# Editing a nanobody against acireductone dioxygenase

A histidine on a strand of Bacillus cereus acireductone dioxygenase, an enzyme of methionine salvage, marked this binding site, offering both its ring and its backbone to the starting nanobody. Beside it lay a helix with small and hydrophobic residues flanked by charged ones.

Target sequence: MAQIRIHEVNTRIENEVEVSKFLQEEGVLYEKWNISKLPPHLNENYSLTDENKAEILAVFSKEIADVSARRGYKAHDVISLSNSTPNLDELLINFQKEHHHTDDEVRFIVSGHGIFAIEGKDGTFFDVELEPGDLISVPENARHYFTLQDDRQVVAIRIFVTTEGWVPIY

Starting nanobody: QWQLVESGGGLVQAGGSLRLSCTASGFTLSNNLNGWYRQTAGNEREWVAFITSSGNINYADSVKGRFTISRDNAKNTVYLQMNSLKPEDTAVYYCATIIYDGYWFFSWGQGTPVTVSS

All structures and binding outcomes here were computed, not measured. Residues are numbered sequentially along each chain rather than by an antibody scheme.

At the start, the binder's CDR3 bridged the target's strand at that histidine, His76, and its helix around Ala54 and Leu57. CDR2 faced target Glu51 and Glu55, while the framework reached target Ser61 and Lys62.

## W104Y

Against the starting design, W104Y in CDR3 likely won on predicted binding. The tryptophan had lain against target Asp50, Lys53, Ala54, Leu57, His76 and Asp77, with backbone hydrogen bonds to His76. Tyrosine kept those bonds and most of the packing, and added a hydrogen bond to the backbone of target Asp50. A smaller ring with a polar tip may have suited this gap between helix and strand. The edit was carried forward.

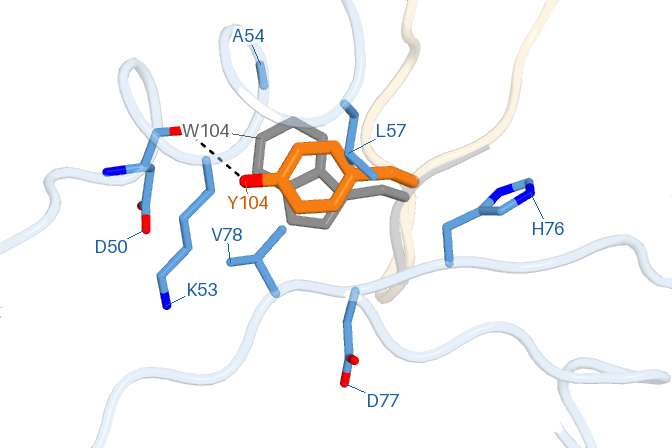
W104Y among target Asp50, Ala54, Leu57 and His76, with the old side chain gray, the new one orange and target residues blue. In every panel, a dashed line is a polar contact in that particular model; only those that persist from model to model count as bonds in the text.

## F105Y

Checked in silico, F105Y looked like a downgrade. Either ring at this CDR3 position rested on target Lys74, Ala75 and Thr163, and the added hydroxyl found no hydrogen-bond partner on the target. Elsewhere, binder Tyr37 gained hydrogen bonds to the target helix's backbone, while binder Tyr103 lost touch with target His76. These mixed shifts did not clearly explain the loss, and the edit was set aside.

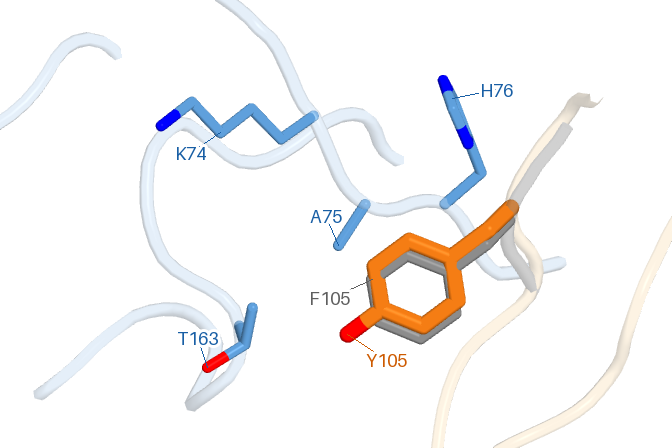
F105Y beside target Lys74, Ala75, His76 and Thr163.

## T52G, S54K and F105R

The variant with T52G, S54K and F105R was predicted to bind far less strongly than the best design so far. In CDR2, Thr52 and Ser54 had both hydrogen-bonded to target Glu51, while binder Phe105 had covered target Lys74, Ala75 and Thr163. The edited nanobody could not be placed reliably, so its contacts were unknown. Disturbing both patches at once may have been too much, but no single edit could be blamed. None was kept.

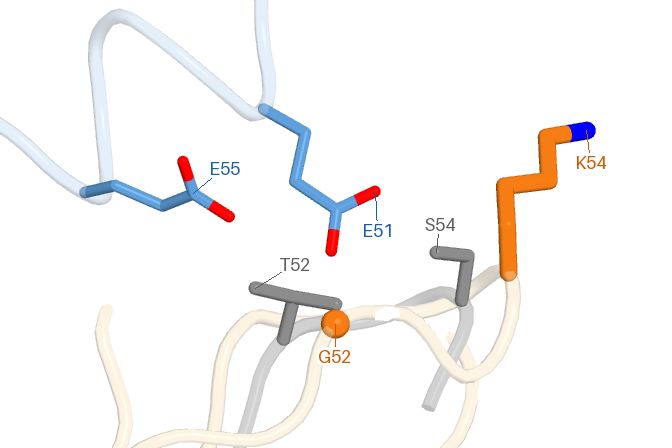
T52G and S54K near target Glu51 and Glu55.

## N56K, F105Y and F106Q

Against the best design so far, N56K, F105Y and F106Q together likely won on modelled binding. In CDR2, Asn56 had only grazed target Glu51, whereas the longer lysine reached a hydrogen bond with target His41. Binder Tyr105 stayed on target Lys74 and Ala75, without the phenylalanine's contact to Thr163.

In CDR3, Phe106 had leaned on target Leu57, Ser61, Ile64 and His76. Glutamine gave up the leucine and isoleucine but hydrogen-bonded to the Ser61 backbone. Binder Tyr104 also shifted, gaining target Asp77 while losing Lys53 and a hydrogen bond to His76. The new polar bonds may have outweighed the lost packing, though the credit belonged to the set. All three edits were carried forward.

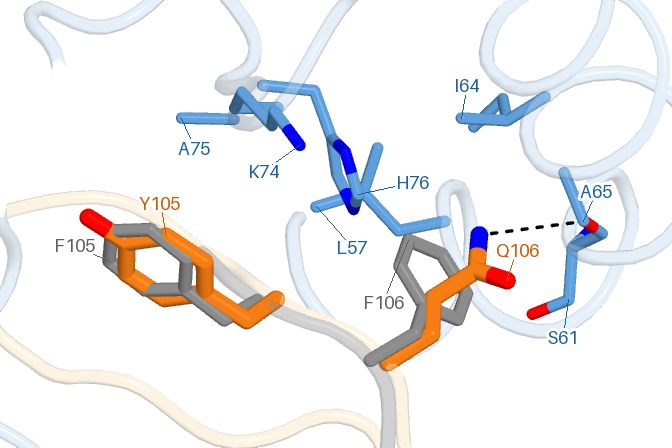
F106Q and F105Y with target Leu57, Ser61, Ile64, Lys74, Ala75 and His76.

## Y105F

In silico, the reversal Y105F looked like a large downgrade. Binder Tyr105 had sat against target Lys74 and Ala75, and without its hydroxyl the nanobody had no dependable placement. Phenylalanine had fared better before binder positions 56 and 106 changed, so the preference apparently depended on those residues. The contacts did not show why. Tyr105 stayed.

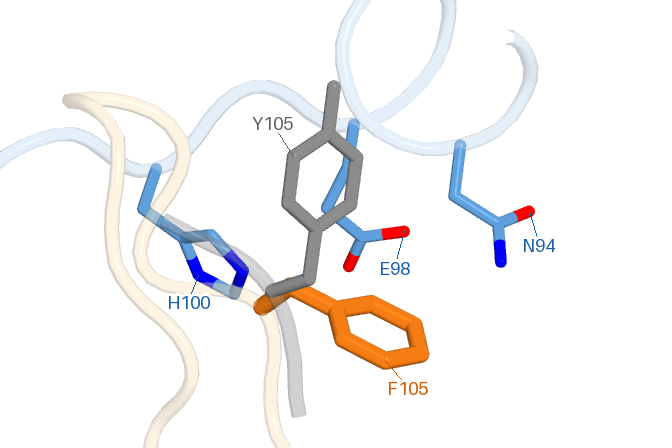
Y105F, with the old binder laid onto the new pose, near target Asn94, Glu98 and His100.

## G26W

The G26W variant was expected to bind much less strongly. Neither glycine nor tryptophan at this CDR1 position held a lasting contact with the target. Binder Tyr105 gained target Thr163, but framework Tyr37 and Arg45 lost their packing against target Ser61 and Lys62. Glycine permits backbone shapes that other residues resist, so an indirect effect through the loop was plausible. The edit was dropped.

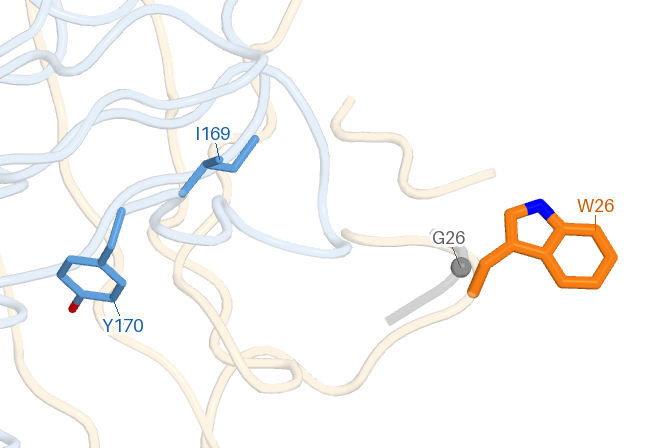
G26W with target Ile169 and Tyr170.

## Y105E

Against the best design so far, Y105E likely lost heavily on predicted binding. Glutamate could in principle have paired with target Lys74, but it removed the ring that had covered that residue and Ala75, and no trustworthy complex emerged. The position seemed to need tyrosine's combination of ring and hydroxyl in this background, so Tyr105 was retained.

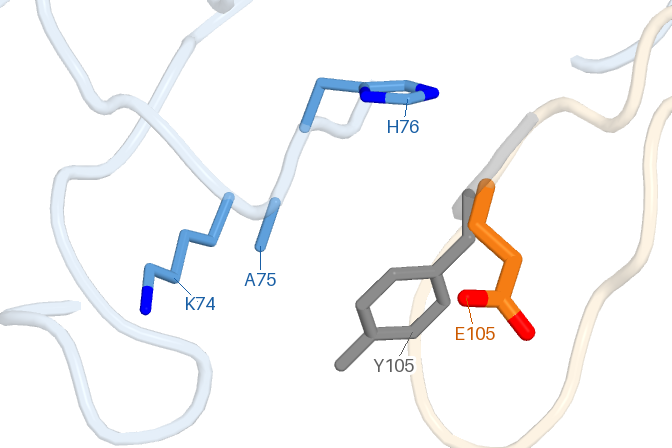
Y105E beside target Lys74, Ala75 and His76.

## Y100K

Checked computationally, Y100K looked like an upgrade. Tyr100 in CDR3 had made no consistent contact with the target, whereas lysine formed a salt bridge with target Asp50. No other contacts changed, so the gain probably came from bringing a flexible positive side chain to the acidic end of the helix. The edit was carried forward.

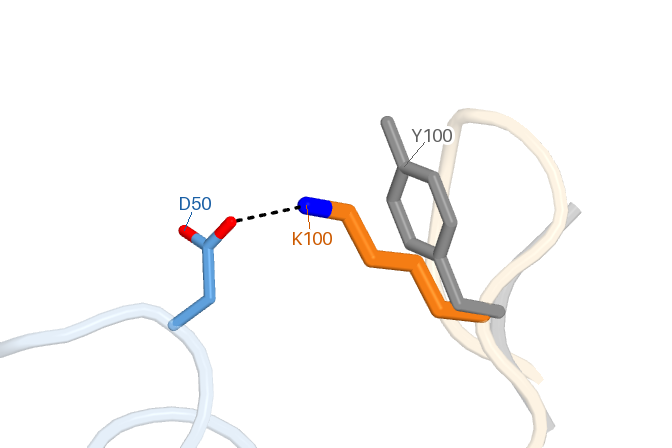
Y100K next to target Asp50.

## F50G

The F50G variant was predicted to bind far more weakly. Phe50 in CDR2 had spread across target Glu55, Ala58 and Val59, and with glycine the nanobody found no convincing position. Removing the whole side chain probably left a hollow against the helix and may also have loosened the binder's own strand. Phe50 stayed.

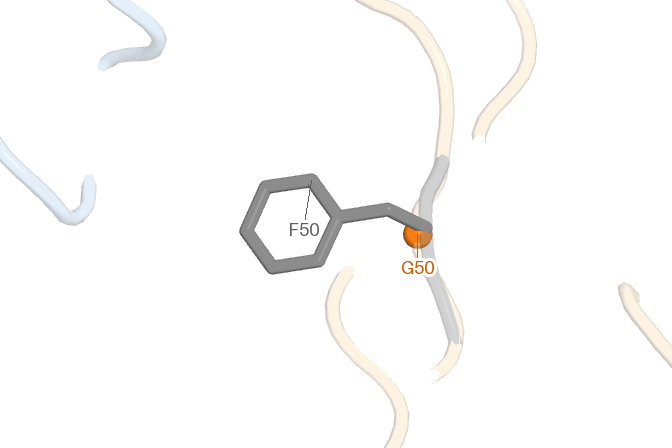
F50G, with the old binder laid onto the new pose and no target residue close enough to draw.

## T52Q, N58K and I98L

Against the best design so far, T52Q, N58K and I98L together likely tied on computed binding. Binder Gln52 hydrogen-bonded to the backbone of target Glu51 instead of its side chain, and no longer touched Glu55. In CDR2, Lys58 gave up the asparagine's hydrogen bond to target Glu55 and only brushed that residue and His41. In CDR3, Leu98 kept target Ala54 and Leu57 but lost Ala58.

Binder Leu33, Trp47 and Phe50 also shed some packing on the helix. The edits may have been individually mild or may have offset one another, and none was kept.

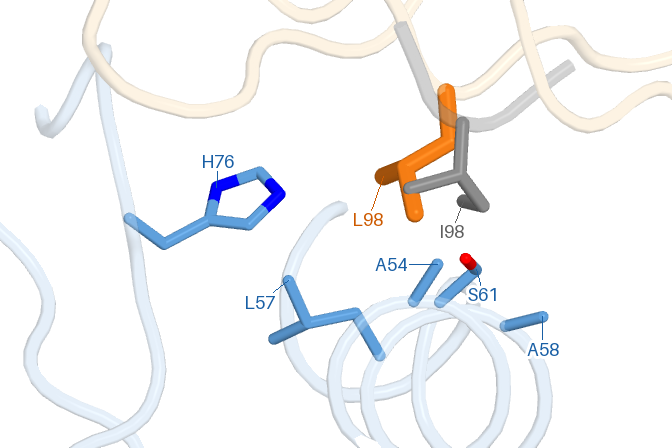
I98L among target Ala54, Leu57, Ala58, Ser61 and His76.

## Y104W

In silico, restoring tryptophan with Y104W looked like a wash. The larger ring traded the hydrogen bond to the backbone of target Asp50 for packing against that residue. It kept target Ala54, Leu57 and Asp77, along with the backbone pairing to His76. Tyrosine's earlier advantage had faded, perhaps because binder Lys100 now engaged Asp50 too. Tyr104 remained.

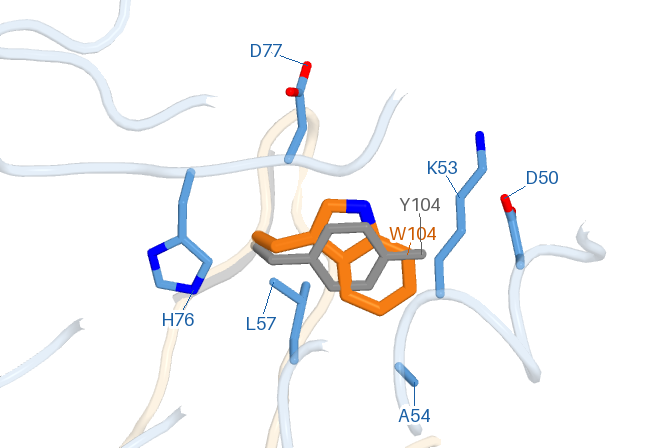
Y104W among target Asp50, Ala54, Leu57, His76 and Asp77.

## Y103N

The Y103N variant probably bound less strongly, as modelled. Tyr103 in CDR3 had lain across target Ala75, Asp77, Phe160 and Thr163. Asparagine kept Ala75 and Phe160, lost Asp77, and hydrogen-bonded to target Trp166 and the Thr163 backbone. Those bonds apparently did not repay the loss of a broad aromatic surface on this partly hydrophobic patch. The edit was dropped.

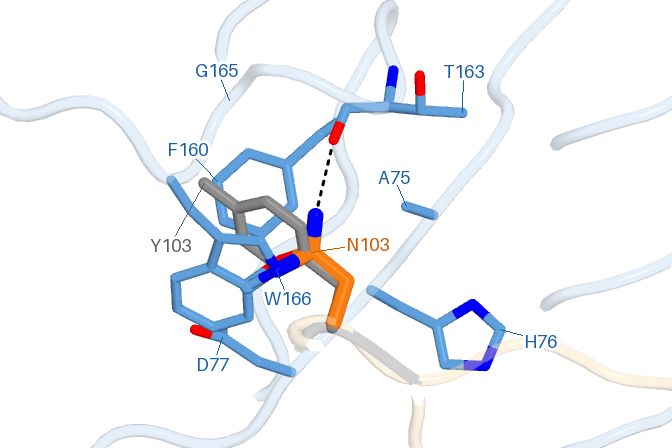
Y103N with target Ala75, Asp77, Phe160, Thr163 and Trp166.

## T52H

Against the best design so far, T52H likely won narrowly on predicted binding. Histidine still lay against target Glu51 and Glu55 but lacked the threonine's hydrogen bond to Glu51. Binder Ser54 and Asn58 also lost hydrogen bonds to these glutamates, and binder Arg45 came close to the like-charged target Lys62. The ring may have fitted the acidic surface a little better, but the contacts did not account for the gain. The edit was carried forward.

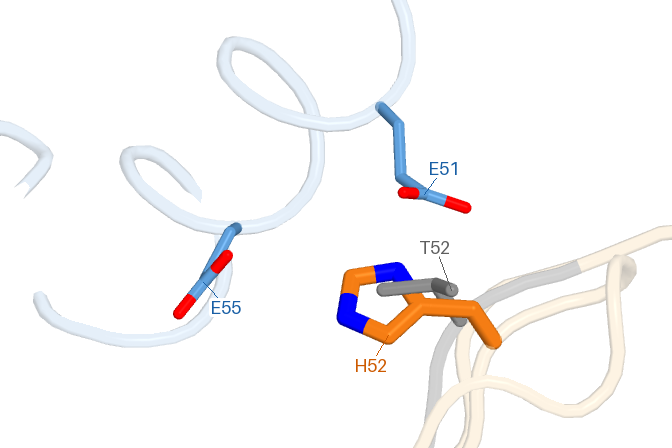
T52H beside target Glu51 and Glu55.

## S54R

Checked in silico, S54R looked like a downgrade. Binder Ser54 had hydrogen-bonded to target Glu51, which arginine hardly touched despite its opposite charge. Binder His52 and Lys56 gained polar contacts with target Glu55, and binder Trp47 with the backbone of target Lys37, while binder Phe50 lost its packing on Glu55. A short hydroxyl seemed better placed here than a long cation, and Ser54 stayed.

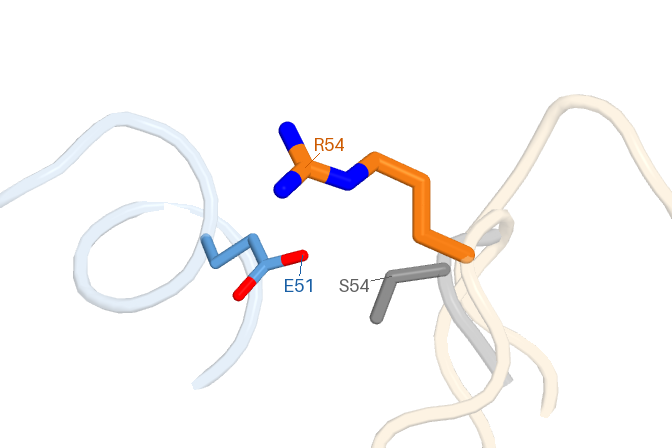
S54R near target Glu51.

## W104Y, N56K, F105Y, F106Q, Y100K and T52H together

The best design overall carried these six edits. It was predicted to bind far better than the starting nanobody, with a confidently modelled interface.

Final nanobody: QWQLVESGGGLVQAGGSLRLSCTASGFTLSNNLNGWYRQTAGNEREWVAFIHSSGKINYADSVKGRFTISRDNAKNTVYLQMNSLKPEDTAVYYCATIIKDGYYYQSWGQGTPVTVSS

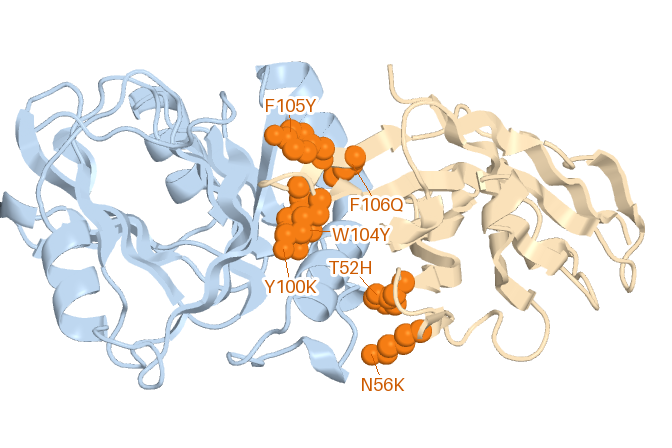
The whole final complex, with the target pale blue, the binder pale orange and side chains that differ from the start as orange spheres.

The predictions favored a binder with an aromatic CDR3 spanning the target's strand and helix. That meant Tyr103 over target Ala75 and Phe160, tyrosine or tryptophan at 104 pairing backbones with target His76, and Tyr105 on target Lys74 and Ala75. Tyr105 was favored only in the company of binder Lys56 and Gln106, which supplied polar side chains.

Along the helix, they favored a large hydrophobic residue at binder position 50 over target Ala58 and Val59, and lysine at 100 for target Asp50. Facing target Glu51, they preferred serine at binder position 54 and, slightly, histidine at 52. They weighed against stripping the rings from binder positions 50, 103 or 105, putting bulk in place of Gly26, and using long positive side chains at 54, even with an acid close by.